# Interface mutations in an antibody Fv modelled against HypA

## The starting design and its pose

The starting design was an antibody Fv set against a largely helical surface of the hydrogenase maturation factor HypA. All structures and outcomes described here were computed, and none was measured experimentally.

Target sequence: MHELSLIEALIEELDNQSKSNEWGKILKVNLKVGAMRQVIPEVMVFAFQVATEGTFLDGAKLELDVVPIRWKCRTCGKEWSEEKATTGLCEECGSVDVELLNGMELEIESLEVEDINVTEN

Starting design: VH: EVQLVESGGGLVQPGGSLRLSCAASGFTFSSYSMNWVRQAPGKGLEWVSWISSSGKTIYYADSVKGRFTISRDNAKNSLSLQMNSLRDEDTAVYYCARFVFSDLSGGEGVWGQGTTVTVSS VL: DIQMTQSPSSVSASVGDRVTITCRASQGIDYLLAWYQQKPGKAPKFLIYAASKLQSGVPSRFSGSGSGTDFTLTISSLQPEDFATYYCLQYHFPPFTFGGGTKVEIK

Co-folded model of the target and the binder:
Amino acid sequence: MHELSLIEALIEELDNQSKSNEWGKILKVNLKVGAMRQVIPEVMVFAFQVATEGTFLDGAKLELDVVPIRWKCRTCGKEWSEEKATTGLCEECGSVDVELLNGMELEIESLEVEDINVTEN
Amino acid sequence: EVQLVESGGGLVQPGGSLRLSCAASGFTFSSYSMNWVRQAPGKGLEWVSWISSSGKTIYYADSVKGRFTISRDNAKNSLSLQMNSLRDEDTAVYYCARFVFSDLSGGEGVWGQGTTVTVSS
Amino acid sequence: DIQMTQSPSSVSASVGDRVTITCRASQGIDYLLAWYQQKPGKAPKFLIYAASKLQSGVPSRFSGSGSGTDFTLTISSLQPEDFATYYCLQYHFPPFTFGGGTKVEIK
Repeated sequence: MHELSLIEALIEELDNQSKSNEWGKILKVNLKVGAMRQVIPEVMVFAFQVATEGTFLDGAKLELDVVPIRWKCRTCGKEWSEEKATTGLCEECGSVDVELLNGMELEIESLEVEDINVTEN
Repeated sequence: EVQLVESGGGLVQPGGSLRLSCAASGFTFSSYSMNWVRQAPGKGLEWVSWISSSGKTIYYADSVKGRFTISRDNAKNSLSLQMNSLRDEDTAVYYCARFVFSDLSGGEGVWGQGTTVTVSS
Repeated sequence: DIQMTQSPSSVSASVGDRVTITCRASQGIDYLLAWYQQKPGKAPKFLIYAASKLQSGVPSRFSGSGSGTDFTLTISSLQPEDFATYYCLQYHFPPFTFGGGTKVEIK
């Protein structure tokens, strides 16, 4: 089960970036997650919330942008989307020669951070 | 010293109501999610409810949904459980508890000593 | 709901014995399992989180192992203060569920 593993990796990345950039408190994390990773959004948000208790991320909100799985058939050129992983067969021509266009994303889309008083613009 | 102290238990008739309170001290209460757990006489532990650190996310055991309401007041370091439509099977010692969810939090698991609710005609 | 099946329901043992308690989850919970100790009339005491990690102040004779669905608490050399009831808790996602408990009693 992968929500906790993904969240632990995210927390580590945020810790590294926060230290490198000397940010104030992180208030919100917008995370782009591909549907091929088969996460349950509610479980992932819960895991983030409890794993960050009493840490530098305490009180931060996690919002997920779940990117649908998108395929392209290399045989007939049909593109299609789906919400959950399937066999990856082209429904138009039956080919197994398909390309995954979207669905494996795991990236920080944006962050909201609290201003710190050391920055003068 | 980290402490949780429950209060508000007592004897009540079926169909009645009680409000339990839990006073927290010795830690940053607003940084941690909180739980109610109960134990009927001679029985095992049963999780009742969880509330996020901010109070915005809440879960209940099916056995209490629609009858119990968890809440928190972070300014007063207090957790509450409003219990309505009480039944004989709600007779138990009720504990408030802070669980440990991850290495990162640095906190310890903490339980109160419990408050007894008796539902009897 | 994730059901936790804890076994045995009781065990009789002597001081110095090795005691093993198991919990089985009805579905995968990774390593999101805690162990608690409870003595009569007292609140539970937290022993282990993340299946294997001891809370501060817990004696090293306690150890936990497992992942997925099968989990074990081991007391390597039972001491007089270890006679108690032990519970597992899954905390993968609400609703959280306890095992039915294992009473460890003197032989």

The prefixes H: and L: mark the binder's heavy and light chains, and unprefixed residues belong to HypA. Numbering runs sequentially along each chain.

H:Trp50, L:Phe93, L:Pro94 and L:Phe96 gathered around Phe46, while H:Trp50 and H:Phe101 covered Val50. Hydrogen bonds joined H:Ser31 to Asp58, H:Ser33 to Glu53 and H:Tyr59 to Glu42. Toward the target's N-terminus, CDR-L1 rested on Met1 and Leu4, and H:Leu104 on Ile11. Each candidate was made from, and compared with, the best design up to that point, called the working design.

## CDR-L3 and the heavy-chain loops

Following mutation of L:phenylalanine 96 to threonine, the Fv was predicted to bind far less tightly. The phenylalanine had lain against Phe46, and with threonine the complex could not be modelled reliably. A small polar side chain probably suited this hydrophobic cluster poorly. The starting design was retained.

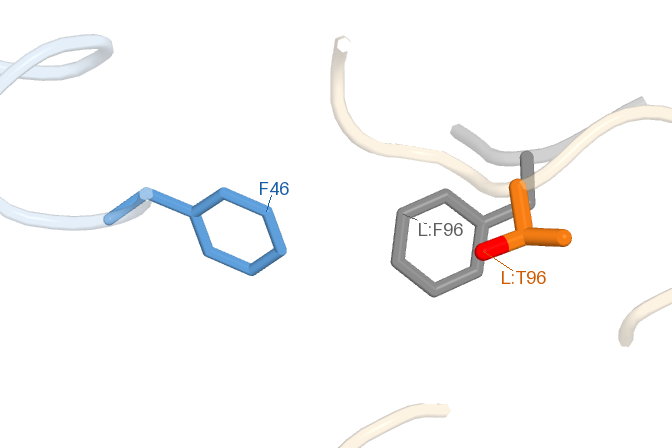
L:phenylalanine 96 (old side chain, gray) to threonine (new, orange), overlaid on the earlier pose beside Phe46 (target, blue). Only one of the repeated predictions is pictured each time, with dashes for its possible hydrogen bonds; the description keeps to bonds found in a majority of the models.

With H:aspartate 103 changed to arginine, the modelled interaction was favoured. The aspartate had made no lasting contact, whereas the arginine formed a salt bridge with Glu8. Reversing the charge plausibly turned repulsion from this acidic helix into attraction, and the candidate became the working design.

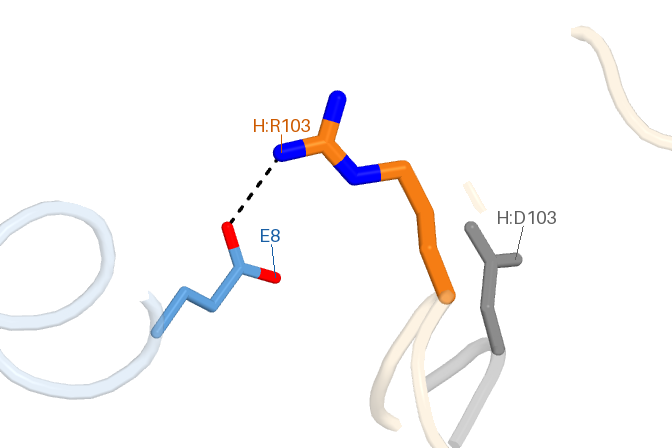
H:aspartate 103 to arginine, shown with target Glu8.

The candidate containing H:serine 31 to lysine bound with about the same predicted tightness. A hydrogen bond to Asp58 gave way to packing and a salt bridge with that residue, and contacts with Phe46, Leu4 and Glu8 appeared elsewhere. The cost of ordering and desolvating a flexible lysine may have offset these additions. It was not kept.

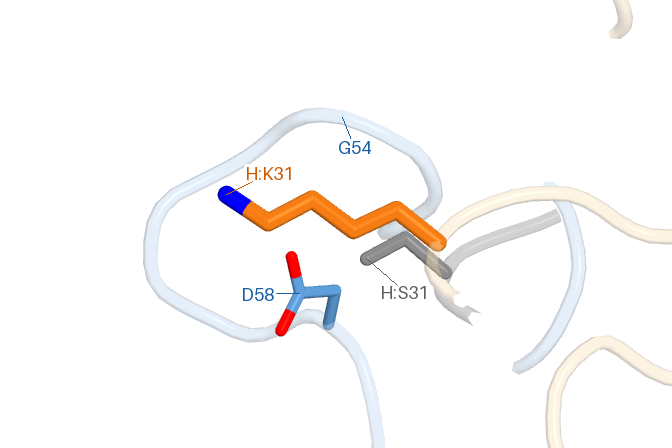
H:serine 31 to lysine, shown with target Gly54 and Asp58.

After mutation of H:serine 33 to methionine, H:tyrosine 59 to valine and L:phenylalanine 96 to tryptophan, binding was expected to be much weaker. No dependable pose emerged, and the candidate was dropped. Methionine and valine could not reproduce the side-chain hydrogen bonds to Glu53 and Glu42, and tryptophan may have crowded Phe46, but these effects could not be separated.

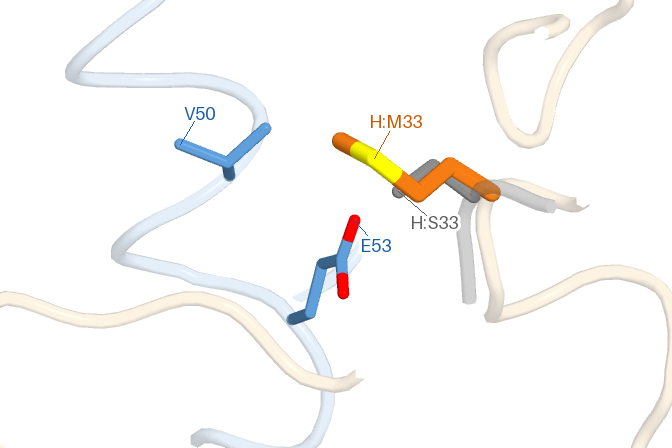
H:serine 33 to methionine, overlaid on the earlier pose with target Val50 and Glu53.

With L:proline 94 changed to tryptophan, the computed interaction was strongly disfavoured. The proline had sat against Phe46, and the mutant could not be placed with confidence. Proline restricts the backbone, so the bulky replacement may have disturbed the loop's shape as well as its fit. Proline stayed.

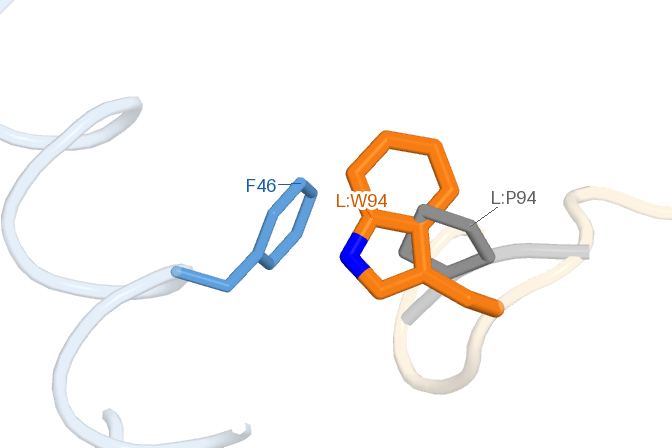
L:proline 94 to tryptophan, overlaid on the earlier pose with target Phe46.

The sequence containing L:tyrosine 91 to leucine was predicted to bind more tightly and became the working design. Both residues only grazed Phe46, and the new contacts arose in CDR-H3: H:Phe101 met Phe46, while H:Ser105 and H:Gly106 hydrogen-bonded to the backbones of Val50 and Glu53, respectively. The smaller side chain may have acted indirectly, letting the neighbouring loop settle.

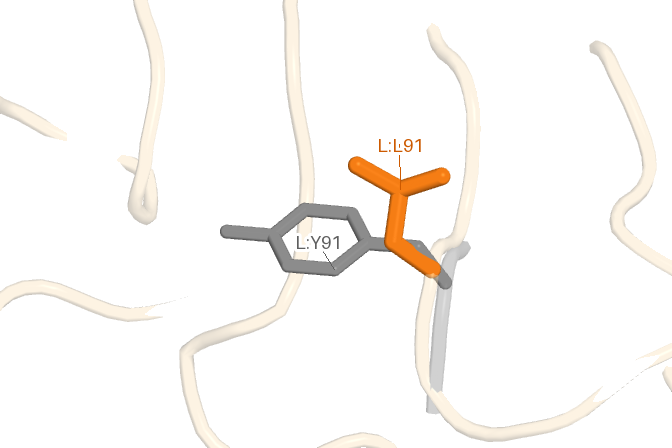
L:tyrosine 91 to leucine, with no target residue near enough to draw.

## CDR-L1 and the surrounding contacts

Following mutation of L:tyrosine 31 to histidine, the Fv was expected to bind about as tightly as the working design. Histidine kept the Leu4 contact and the hydrogen bond to Glu8, though it no longer packed against Glu8. CDR-H3 gained contacts with Glu8, Glu12 and Ala51, while L:Asp30 lost its hydrogen bond to Met1. The changes apparently balanced, and the mutation was set aside.

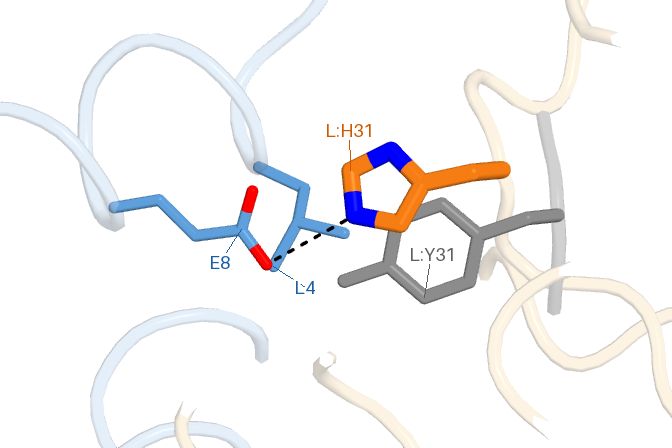
L:tyrosine 31 to histidine, shown with target Leu4 and Glu8.

Under the combination of H:serine 31 to threonine, H:arginine 103 to glycine and L:phenylalanine 93 to leucine, predicted binding was heavily disfavoured. The original residues had engaged Asp58, Glu8 and the patch of Glu42, Val43 and Phe46, respectively. The candidate gave no trustworthy pose and was discarded. Loss of the salt bridge and of aromatic surface could both have contributed, but no mutation was tested alone.

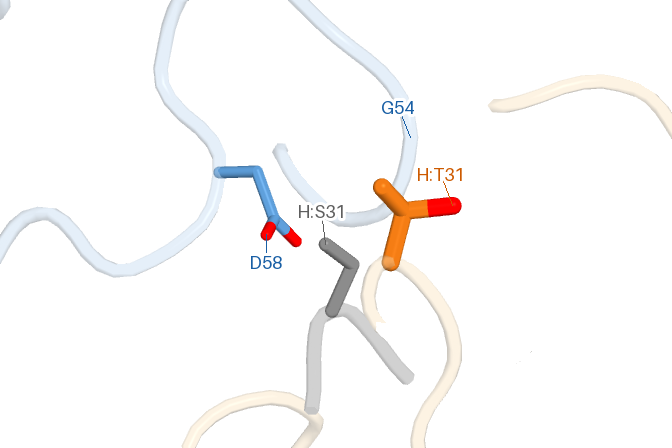
H:serine 31 to threonine, shown with target Gly54 and Asp58.

The candidate containing H:lysine 56 to serine, L:tyrosine 31 to arginine and L:leucine 32 to alanine bound more tightly in the model. Neither residue at H:56 held a stable contact. The new light-chain residues merely brushed Leu4, the tyrosine's hold on Glu8 was gone, and L:Asp30 released Met1. Meanwhile, H:Ser102 hydrogen-bonded to Glu8, and H:Arg103 lay along Glu8 and added a salt bridge to Glu12. CDR-L1 may thus have yielded room to CDR-H3, although no single mutation could be credited. All three were carried forward.

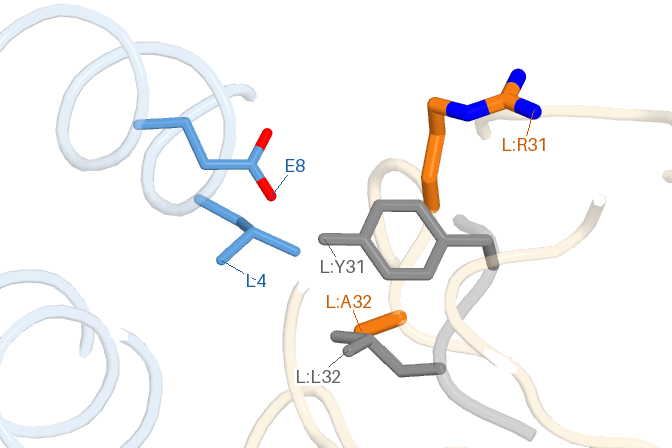
L:tyrosine 31 to arginine and L:leucine 32 to alanine, shown with target Leu4 and Glu8.

## CDR-H3 and the interface rim

After mutation of H:phenylalanine 101 to tyrosine, predicted affinity stayed about level. The ring remained on Val50 but left Phe46, and the backbone of H:Arg103 gained a hydrogen bond to Glu8. The added hydroxyl seemed to bring no net benefit, and phenylalanine was retained.

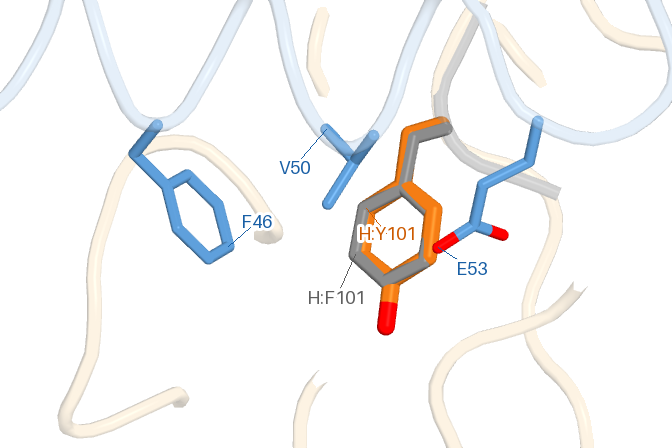
H:phenylalanine 101 to tyrosine, shown with target Phe46, Val50 and Glu53.

With H:leucine 104 to isoleucine, L:aspartate 30 to tyrosine and L:phenylalanine 96 to leucine combined, the modelled interaction was essentially unaffected. Isoleucine kept Glu8 and Ile11 but lost Glu12. Tyrosine spread over His2, Leu4 and Ser5, hydrogen-bonding to Glu8 instead of Ser5, and H:Thr57 gained a hydrogen bond to Gln49. L:Leu96 made no persistent target contact, which suggested, given the earlier threonine result, that hydrophobic bulk mattered more there than touching Phe46. The candidate was not adopted.

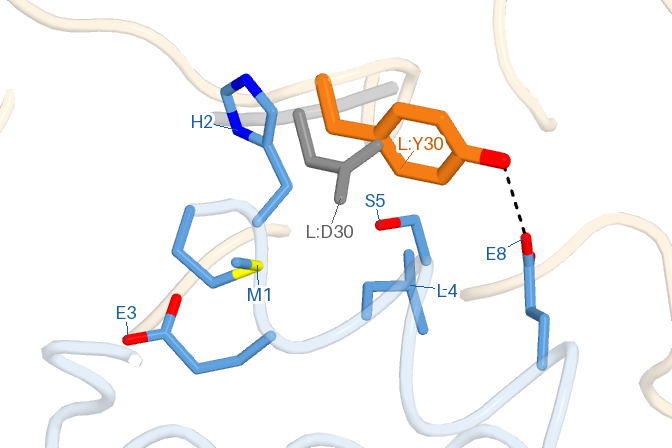
L:aspartate 30 to tyrosine, shown with target Met1 through Ser5 and Glu8.

The sequence containing H:serine 105 to phenylalanine bound with much the same computed tightness. Serine had hydrogen-bonded to the backbones of Val50 and Ala51, whereas the ring nestled against Ile11, Thr55 and Phe56. H:Gly106 also lost its backbone bond to Glu53. New packing appeared only to repay the lost hydrogen bonds, and serine remained.

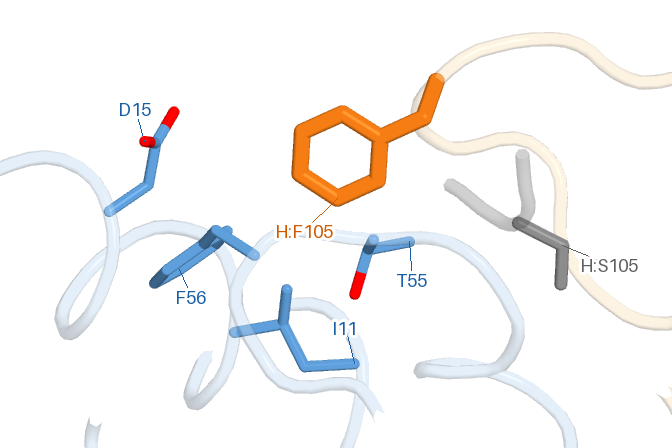
H:serine 105 to phenylalanine, with the earlier binder overlaid on the new pose near target Ile11, Asp15, Thr55 and Phe56.

Following mutation of H:serine 53 to glycine, the Fv was predicted to bind about as tightly as before. Neither residue consistently engaged HypA, which may explain the indifference, although H:Ser105 lost its hydrogen bond to Ala51. The working design was unchanged.

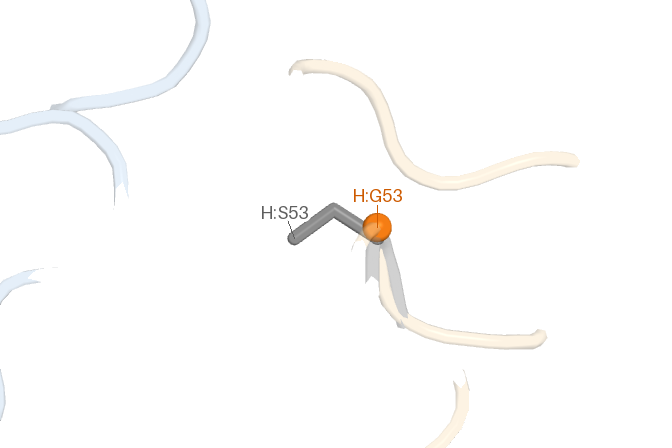
H:serine 53 to glycine, with no target residue near enough to draw.

With only L:aspartate 30 changed to tyrosine, the predicted interaction was largely unaffected. The aspartate had touched Leu4 and hydrogen-bonded to the backbone and side chain of Ser5. Tyrosine covered His2, Leu4, Ser5 and Glu8 and hydrogen-bonded to Glu8, while L:His92 lost contact with Val43. This looked like an even exchange, and the mutation was not kept.

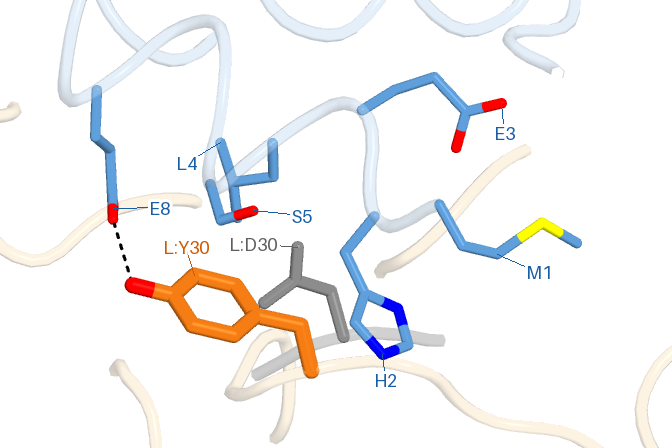
L:aspartate 30 to tyrosine as a single mutation, shown with target Met1 through Ser5 and Glu8.

## The complete interface

The best design overall carried H:lysine 56 to serine, H:aspartate 103 to arginine, L:tyrosine 31 to arginine, L:leucine 32 to alanine and L:tyrosine 91 to leucine. Its predicted binding was far better than that of the starting design, and its interface was modelled with confidence.

Final design: VH: EVQLVESGGGLVQPGGSLRLSCAASGFTFSSYSMNWVRQAPGKGLEWVSWISSSGSTIYYADSVKGRFTISRDNAKNSLSLQMNSLRDEDTAVYYCARFVFSRLSGGEGVWGQGTTVTVSS VL: DIQMTQSPSSVSASVGDRVTITCRASQGIDRALAWYQQKPGKAPKFLIYAASKLQSGVPSRFSGSGSGTDFTLTISSLQPEDFATYYCLQLHFPPFTFGGGTKVEIK

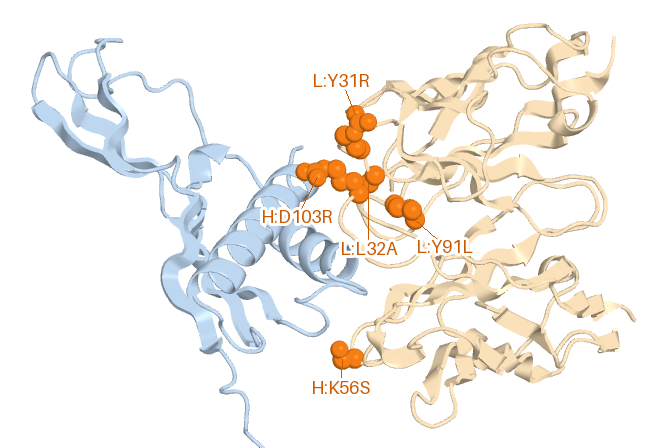
The final complex, with HypA in pale blue, the binder in pale orange and side chains that differ from the start as orange spheres.

The predictions favoured a hydrophobic enclosure for Phe46 and Val50, built from aromatic rings at H:50, H:101 and L:93, proline at L:94 and a sizeable nonpolar residue at L:96. They also favoured arginine at H:103 facing Glu8 and Glu12, beside an aliphatic residue at H:104 on Ile11. Small residues supplied hydrogen bonds: H:Ser31 to Asp58, H:Ser33 and H:Gly106 to Glu53, H:Ser102 to Glu8, and H:Ser105 to the backbones of Val50 and Ala51. Leucine was preferred to tyrosine at L:91, probably through its effect on CDR-H3.

Larger side chains at H:31, H:105 and L:30 brought different contacts without improving predicted affinity. The models argued against threonine at L:96, tryptophan at L:94, and the combinations that altered the Phe46 cluster while also removing polar partners of the target's glutamates.